The starting design was a minibinder of 70 residues, folded as three helices joined by loops, and it sat on its target mainly through the first two. The target was a VapC family toxin of a type II toxin-antitoxin system, from a Planctomycetota bacterium. VapC toxins are typically ribonucleases held in check by a partner antitoxin. Every structure and every binding effect described here is a computed prediction, not a laboratory measurement.

Target sequence: MNDLIVDSCVVVKLVLAEPDSEQTYQLFQSVRGAGGRLFVLDVALAEAANAVWKQHHRGLLDSSDAIRFLGYLLAAPVDIQASHHLMSAAFDIAVKYDRSVYDALFVALADDLQLTGVTADEPLWKAVNKDFPNIVLLRHWKP

Starting design: MTALEKAEQIAEDKVEYWAASDSPNPAEDARQFFLLDADKLNREEGGLTLEEGERLANELLEKVREEVAK

This is the structural model for those sequences.
Amino acid sequence: MNDLIVDSCVVVKLVLAEPDSEQTYQLFQSVRGAGGRLFVLDVALAEAANAVWKQHHRGLLDSSDAIRFLGYLLAAPVDIQASHHLMSAAFDIAVKYDRSVYDALFVALADDLQLTGVTADEPLWKAVNKDFPNIVLLRHWKP
Amino acid sequence: MTALEKAEQIAEDKVEYWAASDSPNPAEDARQFFLLDADKLNREEGGLTLEEGERLANELLEKVREEVAK
Repeated sequence: MNDLIVDSCVVVKLVLAEPDSEQTYQLFQSVRGAGGRLFVLDVALAEAANAVWKQHHRGLLDSSDAIRFLGYLLAAPVDIQASHHLMSAAFDIAVKYDRSVYDALFVALADDLQLTGVTADEPLWKAVNKDFPNIVLLRHWKP
Repeated sequence: MTALEKAEQIAEDKVEYWAASDSPNPAEDARQFFLLDADKLNREEGGLTLEEGERLANELLEKVREEVAK
């Protein structure tokens, strides 16, 4: 099964133009086209929406564009996963690897589901990949 | 090619891809991913209205539905 987990920095690339946005598009399309599921933490969706709001707050998107981009995020073919039951494991990871609880929740979800977790955050990947080899960088992901 | 012509080509190229895919909802996936493509194309080049992008996305959805039903 080609199920993957993606973090907020990957999700936001569906709507915000960034150097690796094409890689994100290809990942989502490839997983869906193969019948796979894309898992996203509930908090990661909130983080992605906040990144869109920040563009509006900074004057880089007008309100109609920001609302439209939120619409794309909400319509994205992802399966939302609750974060609450992962909190104790995530806190241990955050302490051990000196990462935020948000980063650690993503790692904990990947460990809990035994699925590949894709991130664009190279410092996160460097911090955890030896102990969590299922955490991979977006730029290394191939369909 | 104009942005509209490029978007038309993108939509045309995706009919077979999604119709042959293993997606549980290939027509809706086709529409959703095309809207992202069209929006990115318009941000890069301009010249594609939201209405045109939505029309092409809906046409793509219907073509994928028709192809799957065969």

In the modelled complex, helix 1 of the binder reached the target's Gln29 through Lys14, Tyr17 and Trp18, and Trp18 also touched the target's Arg32. In the loop that followed, binder Ser21 met target Gly33, Asp22 paired backbone to backbone with the same glycine, and Pro24 lay on Arg32. Helix 2 supplied the broadest contact. Its Phe33 was surrounded by target Tyr25, Phe28, Gln29, Arg32 and Pro77, while Leu36 rested on Leu14 and Tyr72. Charged and polar groups framed this apolar center: binder Asp29 formed a salt bridge with Arg32, Asp37 a hydrogen bond with Tyr25, Asp39 a salt bridge with Arg68, and Lys40 a salt bridge with Glu22. Arg43 bonded to the backbone of Val15 and covered Phe69. From helix 3, Leu50 touched Arg68.

Each design below was compared with the parent sequence, meaning the best one so far, and took its place only if it was predicted to bind more strongly.

The first design combined D29N, F33Y and L50K. Its predicted affinity fell sharply. All three positions faced the target: Asp29 and Leu50 each met an arginine, and Phe33 filled the center of the helix 2 contact. The altered complex had no dependable modelled arrangement, so its new contacts could not be read. One likely factor was charge, since asparagine cannot keep the salt bridge that Asp29 made with target Arg32, but the three replacements were not separated.

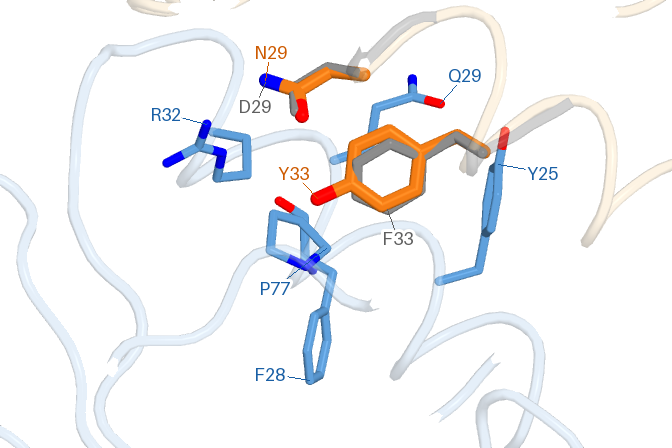
Close-up of F33Y and D29N, with the variant laid onto the earlier design's pose; the old side chains are gray, the new ones orange, and target residues Tyr25, Phe28, Gln29, Arg32 and Pro77 blue. Each close-up shows one of several predicted models, with close polar atoms joined by dashes; some don't hold up in repeat predictions, and the text doesn't count them.

The next design carried F33Y, R43K and L50F. It was expected to be a much weaker binder than the parent sequence. Phe33 and Arg43 both belonged to helix 2, where Arg43 had bonded to the backbone of target Val15 and lain over Phe69; Leu50 had touched Arg68 from helix 3. Once more the model gave no reliable placement. Tyrosine keeps the aromatic ring of Phe33 but adds a polar hydroxyl, which may have suited the largely apolar surroundings poorly. The share of each replacement remained unknown.

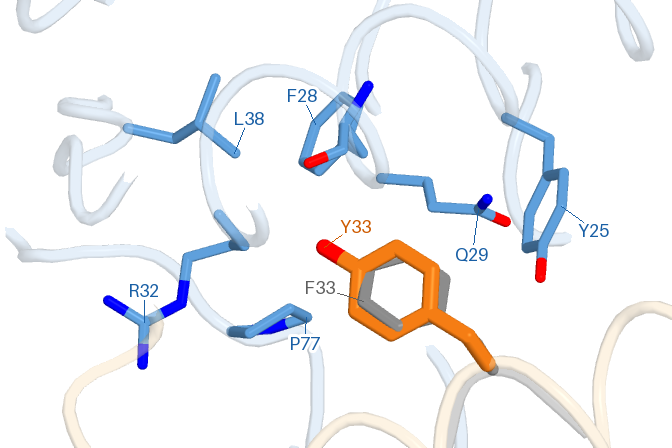
Close-up of F33Y, with target residues Tyr25, Phe28, Gln29, Arg32, Leu38 and Pro77.

D22K, D29S and D39E were then made together, and the combination was predicted to be deleterious. The binder settled in a different pose. Lys22, in the loop, now paired through its backbone with target Ala75 and through its side chain with the backbone of Val78, instead of meeting Gly33 and Ala34. On helix 2, neither Ser29 nor Glu39 held a steady contact, so the salt bridges from Asp29 to Arg32 and from Asp39 to Arg68 were both gone. Losing those two charge pairs probably outweighed what Lys22 gained.

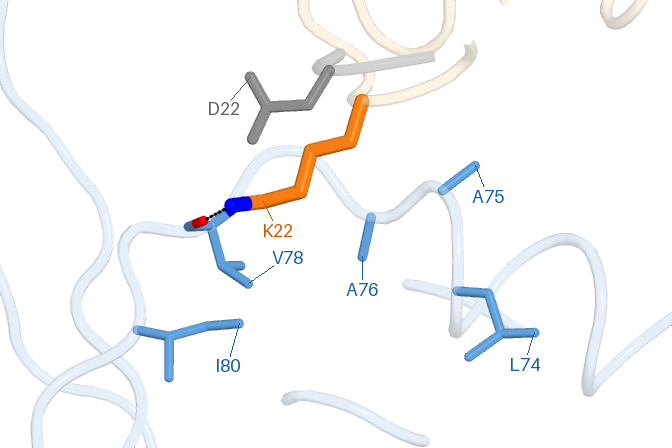
Close-up of D22K, with the old binder laid onto the new pose and target residues Leu74, Ala75, Ala76, Val78 and Ile80.

A design with the single replacement D22I followed. Predicted affinity was lower than for the parent sequence. The loop itself changed little: Ile22 kept the backbone pairing with target Gly33 and the contact with Ala34, and added Gly35. Elsewhere, binder Lys40 lost its salt bridge with Glu22. The larger apolar side chain therefore brought a little extra contact without a predicted benefit, and the missing charge pair may have contributed to the decline.

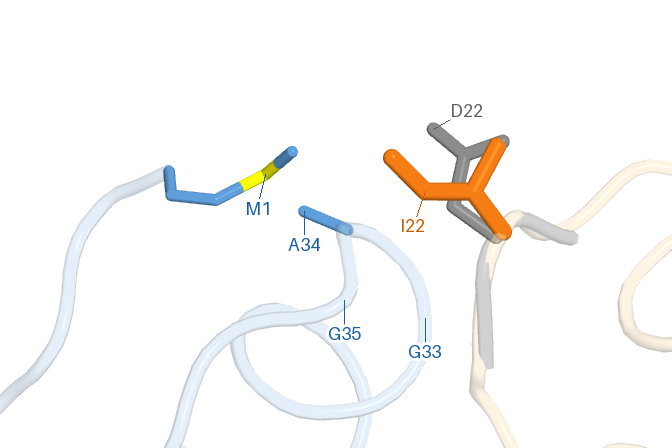
Close-up of D22I, with target residues Met1, Gly33, Ala34 and Gly35.

D39M was also tested alone. The design was expected to be a weaker binder. Asp39, on helix 2, had paired with target Arg68 and touched Tyr72. Met39 instead lay among Leu14, Tyr72, Ala75 and Ala76, and the whole binder shifted. Gln32 gained a hydrogen bond to Arg32, Phe33 reached Gly33 and Leu36 reached Phe28, while Lys14, Tyr17 and Trp18 all let go of Gln29. Methionine carries no charge and could not replace the salt bridge, a plausible reason why the new apolar contacts were not enough.

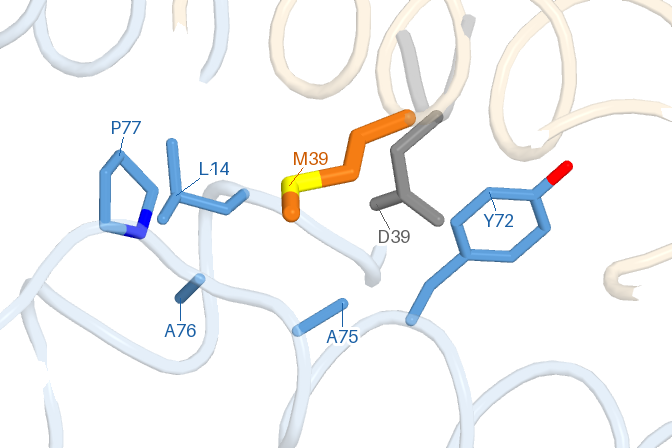
Close-up of D39M, with the old binder laid onto the new pose and target residues Leu14, Tyr72, Ala75, Ala76 and Pro77.

The following design joined D22H, F33S and D39W. A large drop in affinity was predicted. The replacements touched the loop at Gly33 and Ala34, the center of helix 2, and the salt bridge to Arg68. No trustworthy arrangement emerged from the model. Serine is far smaller than phenylalanine and could not have filled the space among Tyr25, Phe28 and Pro77, which may explain part of the loss, though the other two replacements could have contributed.

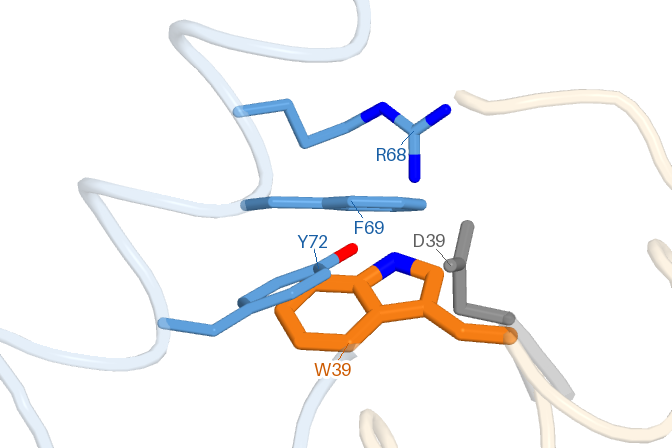
Close-up of D39W, with the variant laid onto the earlier design's pose and target residues Arg68, Phe69 and Tyr72.

Y17K, L35H and L36F came next as a set. The set was predicted to be deleterious. On helix 1, Lys17 still bonded to target Gln29, though no longer to its backbone. On helix 2, His35 now rested on Tyr72, which Leu35 had only grazed, and Phe36 touched Leu14, Ser21 and Tyr25 where Leu36 had touched Leu14 and Tyr72. Arg43 also gained Ala17. With contacts largely exchanged rather than lost, the interface did not explain the result.

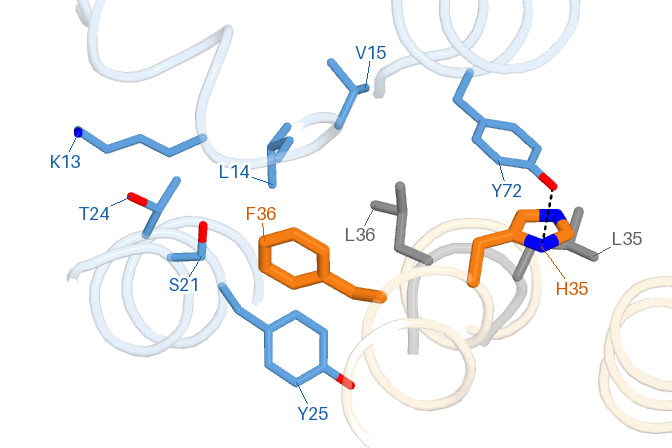
Close-up of L36F and L35H, with target residues Lys13, Leu14, Val15, Ser21, Thr24, Tyr25 and Tyr72.

V68R changed one residue near the end of helix 3. Predicted affinity rose, and the design became the new parent sequence, with Arg68 carried forward. Neither the old valine nor the new arginine held a steady contact with the target. The remaining changes lay elsewhere: Lys14 exchanged a hydrogen bond with target Gln29 for one with Tyr25, and Trp18 gained Gly33, while Phe33 lost Arg32 and Leu50 lost all but a trace of its contact with the target's own Arg68. These contacts did not account for the gain, which may have been indirect.

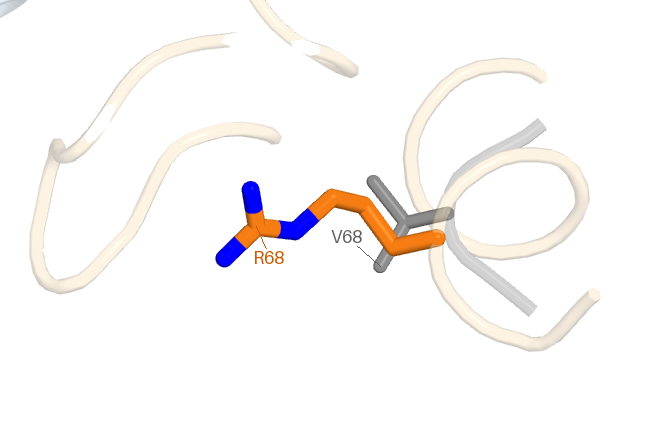
Close-up of V68R, where no target residue is close enough to be drawn.

On this new parent sequence, D22T, P24V and F33H were combined. The design was predicted to bind much more weakly. Asp22 and Pro24 sat in the loop, against Gly33 and Ala34 and against Arg32 respectively, while Phe33 still touched Tyr25, Phe28, Gln29 and Pro77. The model could not place the altered binder with confidence. Histidine is aromatic but more polar than phenylalanine, so it may have been less at ease beside Phe28 and Pro77. The effects of the loop replacements could not be told apart from it.

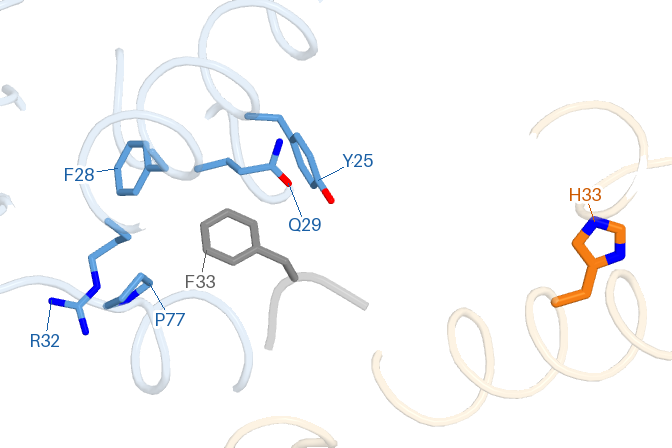
Close-up of F33H, with the variant laid onto the earlier design's pose and target residues Tyr25, Phe28, Gln29, Arg32 and Pro77.

S21Q, D39E and L50A made up the next design. Its predicted affinity was far lower. Ser21 had touched target Gly33 from the loop, Asp39 had held Arg68 by a salt bridge and Tyr72 by a hydrogen bond, and Leu50 had only brushed Arg68. No usable picture of the new interface resulted. Glutamate retains the negative charge of Asp39 but is longer, and that difference in size may have disturbed a closely fitted pair of contacts. The larger side chain at position 21 was an equally open possibility.

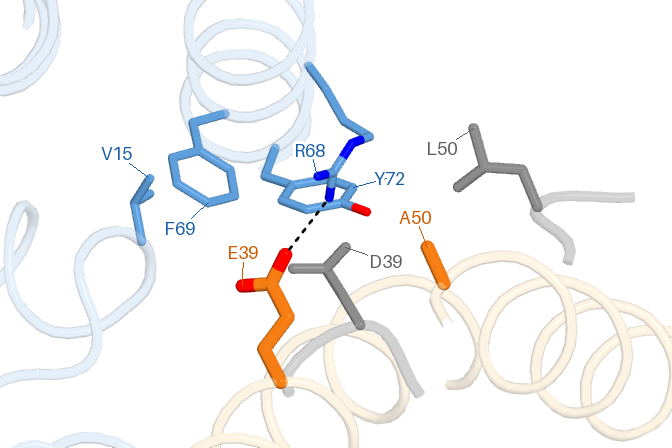
Close-up of D39E and L50A, with target residues Val15, Arg68, Phe69 and Tyr72.

Another combination held W18Y, F33I and R43Y. It was expected to be a much weaker binder. Trp18, on helix 1, had covered Gln29, Arg32 and Gly33; on helix 2, Phe33 had occupied its central place and Arg43 had lain against Phe69. The new complex was again too uncertain to interpret. Isoleucine is apolar but has no aromatic ring, so it may have been a poor substitute for Phe33 beside Tyr25 and Phe28. The combination left that untested.

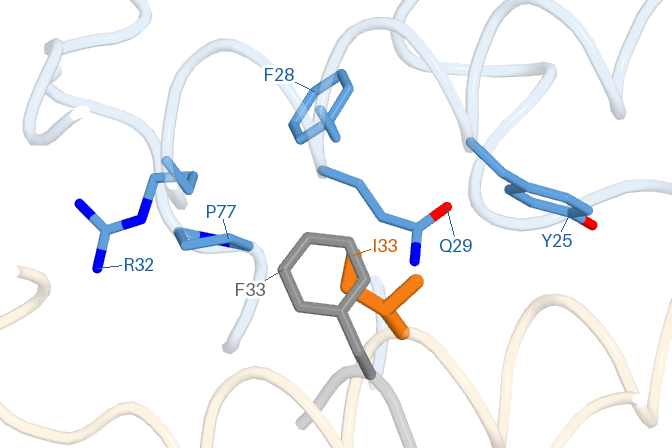
Close-up of F33I, with target residues Tyr25, Phe28, Gln29, Arg32 and Pro77.

W18F, D22P and Q32F were introduced together. Predicted affinity increased, and all three joined V68R in the parent sequence. On helix 1, Phe18 kept Gln29 but gave up Arg32 and Gly33. In the loop, Pro22 kept Ala34 but lost the backbone pairing with Gly33. The largest new contact came on helix 2: Gln32 had barely met Ala75, whereas Phe32 lay against Leu14, Tyr72, Ala75, Ala76 and Pro77. Lys14 regained Gln29, Tyr17 moved from the Gln29 backbone to Gly33, Phe33 regained Arg32, and Pro24 lost it. An aromatic, apolar residue among largely apolar neighbors was the likeliest source of the gain, although the three were never tested apart.

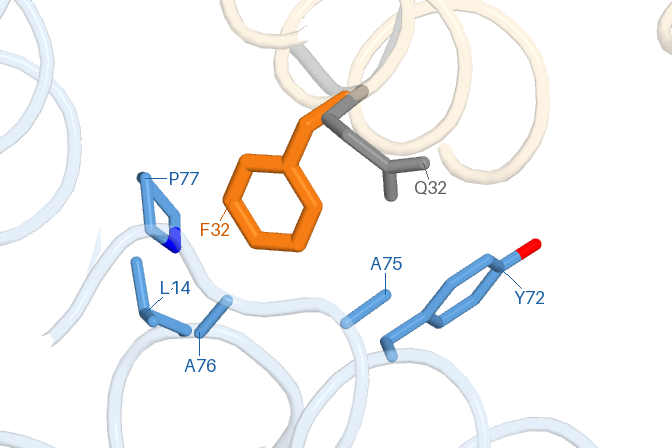
Close-up of Q32F, with target residues Leu14, Tyr72, Ala75, Ala76 and Pro77.

The design that followed had F18Q, K40D and R43K. A steep fall in affinity was predicted. Gln18 lost the contact that Phe18 had made with target Gln29. Lys40 had only grazed Glu22, and Arg43 no longer held a steady contact in this parent sequence, so little was directly lost at either. Around them, Lys14 lost both Tyr25 and Gln29 and Tyr17 lost Gly33, while Pro22 gained Gly33 and Gly35 and Ser23 bonded to Arg32. Exchanging an aromatic ring for a polar chain may have loosened helix 1, but the replacements were not isolated.

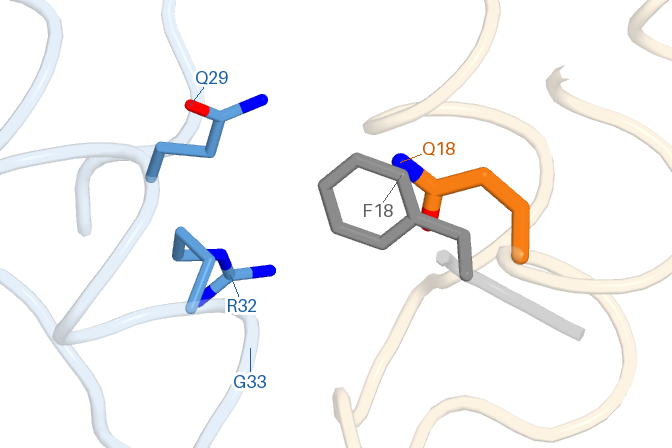
Close-up of F18Q, with target residues Gln29, Arg32 and Gly33.

D29N, F33M and D37N were combined on helix 2. Together they were predicted to be strongly deleterious. Before the change, Asp29 had bridged to Arg32, Phe33 had kept its full set of neighbors along with a bond from its own backbone to Tyr25, and Asp37 had bonded to that tyrosine too. The modelled binder then found no secure position. Two negative charges were removed at once, one of them from a salt bridge, which offers a reasonable but unproven explanation. Methionine's lack of an aromatic ring may also have mattered.

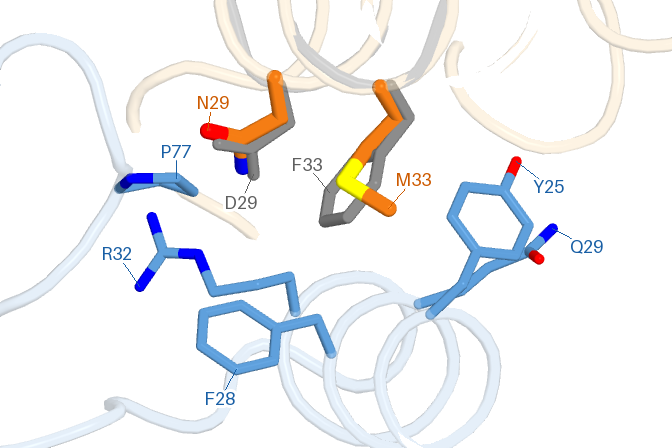
Close-up of F33M and D29N, with target residues Tyr25, Phe28, Gln29, Arg32 and Pro77.

F32L tested position 32 by itself. Predicted affinity dropped by a large margin. Leu32 still touched target Tyr72 and Ala75 but no longer reached Leu14, Ala76 or Pro77, and neighboring Phe33 lost Arg32. The loop gained something in return, with Pro22 meeting Gly33 and Gly35 and Pro24 meeting Arg32. Leucine is apolar like phenylalanine but smaller and not aromatic, so size and ring character both probably counted here. Because nothing else was altered, the decline belonged to this replacement.

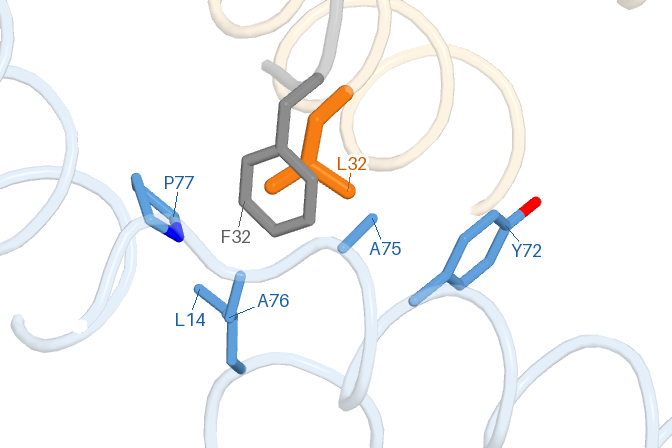
Close-up of F32L, with target residues Leu14, Tyr72, Ala75, Ala76 and Pro77.

S21P altered the loop alone. The design was expected to bind less strongly than the parent sequence. Ser21 had used its side chain to bond to the backbone of target Gly33 and had also lain against that residue. Pro21 scarcely met it, and Tyr17 lost Gly33 as well. Proline has no hydroxyl group with which to replace the serine's hydrogen bond, the simplest reading of the loss.

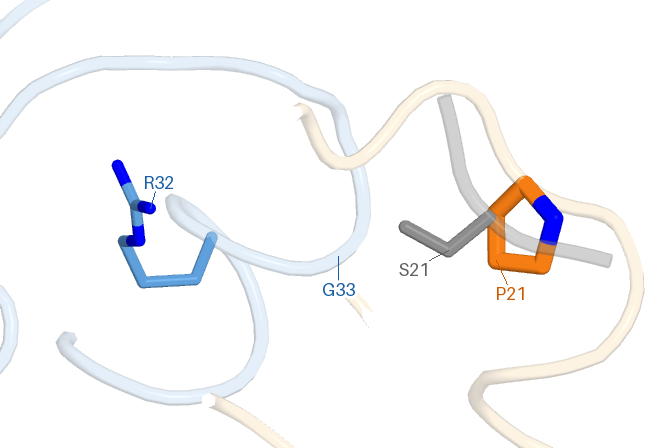
Close-up of S21P, with target residues Arg32 and Gly33.

F32Q, F33Y and L50F formed another combined design. Its predicted affinity was much lower. The first two replacements altered adjacent aromatic residues of helix 2, one lying against Leu14, Tyr72, Ala75, Ala76 and Pro77 and the other against Tyr25, Phe28, Gln29, Arg32 and Pro77. Leu50 had been touching Arg68 from helix 3. The model offered no firm answer about where the new side chains went. Both helix 2 replacements added polarity to mainly apolar surroundings, a probable cost, although Phe50 could not be excluded as a contributor.

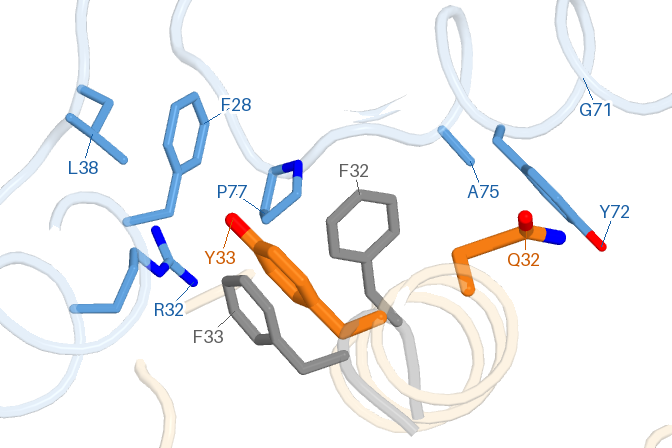
Close-up of F33Y and F32Q, with target residues Phe28, Arg32, Leu38, Gly71, Tyr72, Ala75 and Pro77.

D29Q was made as a single replacement. It was predicted to be strongly deleterious. Gln29 of the binder left Arg32, bonding instead to the backbone of target Val15 and touching Ala17. The pose shifted, and on helix 1 Lys14 lost its bonds to Tyr25 and Gln29 while Phe18 lost Gln29. Glutamine is polar but uncharged, so it could form a hydrogen bond yet not restore the salt bridge, which probably explained much of the fall.

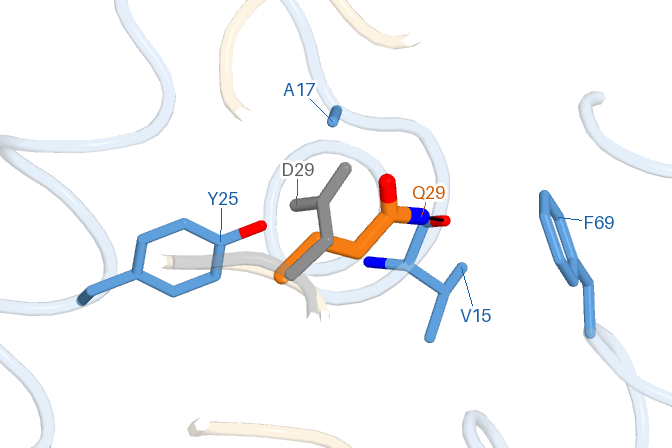
Close-up of D29Q, with the old binder laid onto the new pose and target residues Val15, Ala17, Tyr25 and Phe69.

F18Y, on helix 1, was likewise made alone. Predicted affinity decreased. Tyr18 only skimmed target Gln29, which Phe18 had covered, and Ser21 no longer lay against Gly33. Pro22 gained Gly33 and Gly35, and Pro24 gained Arg32, without making up the difference. The added hydroxyl may have made this aromatic side chain less suited to its place.

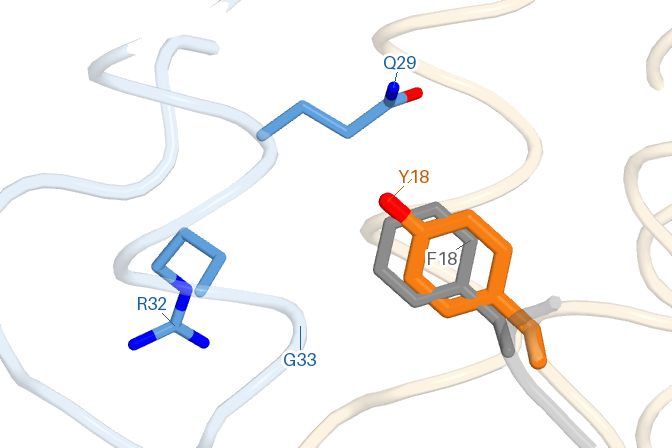
Close-up of F18Y, with target residues Gln29, Arg32 and Gly33.

The best design was therefore the parent sequence carrying W18F, D22P, Q32F and V68R, predicted to be a much stronger binder than the starting design.

Final design: MTALEKAEQIAEDKVEYFAASPSPNPAEDARFFFLLDADKLNREEGGLTLEEGERLANELLEKVREERAK

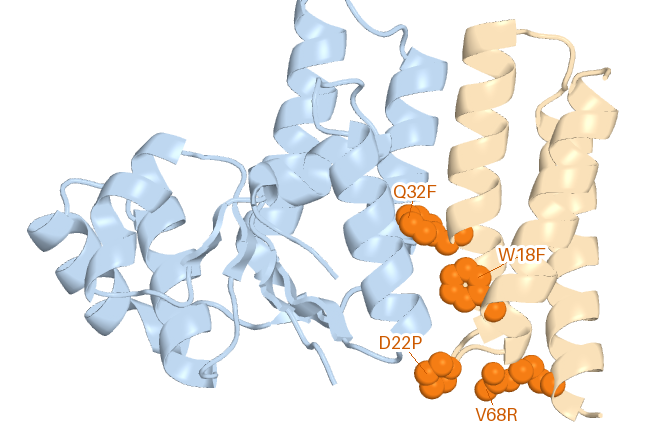
The whole final complex, with the target pale blue, the binder pale orange, and the side chains that differ from the start shown as orange spheres.

The predictions favored a binder whose second helix presented two neighboring aromatic residues. Phe32 served the surface formed by target Leu14, Tyr72, Ala75, Ala76 and Pro77, and the loss with leucine alone gave this preference its clearest support. Phe33 served Tyr25, Phe28, Gln29, Arg32 and Pro77. Tyrosine, serine, histidine, isoleucine and methionine all appeared there in much weaker predicted designs, but always with other replacements, so the case for phenylalanine was consistent rather than proven.

Around that center, the predictions favored negative charge opposite the target's arginines. Asp29 suited Arg32, and glutamine alone was costly; asparagine and serine appeared only in weaker combinations. Asp39 suited Arg68, and methionine alone was unfavorable. Glutamate at position 39 occurred only in weaker combinations, a hint that length mattered as well as charge. Asp37 bonded to Tyr25, but its importance was not isolated.

On the first helix, phenylalanine at position 18 was favored over tyrosine in a direct comparison, while its advantage over the original tryptophan was seen only in combination. In the loop, Ser21 was favored over proline for its bond to the backbone of Gly33. Proline at position 22 was acceptable within the improved combination, whereas isoleucine there, tested alone in the starting design, was not helpful. Arg68 of the binder was favored over valine for reasons the contacts did not reveal. What the predictions advised against was uncharged residues at position 29, loss of the aspartate at position 39, and small or polar substitutes for the paired phenylalanines.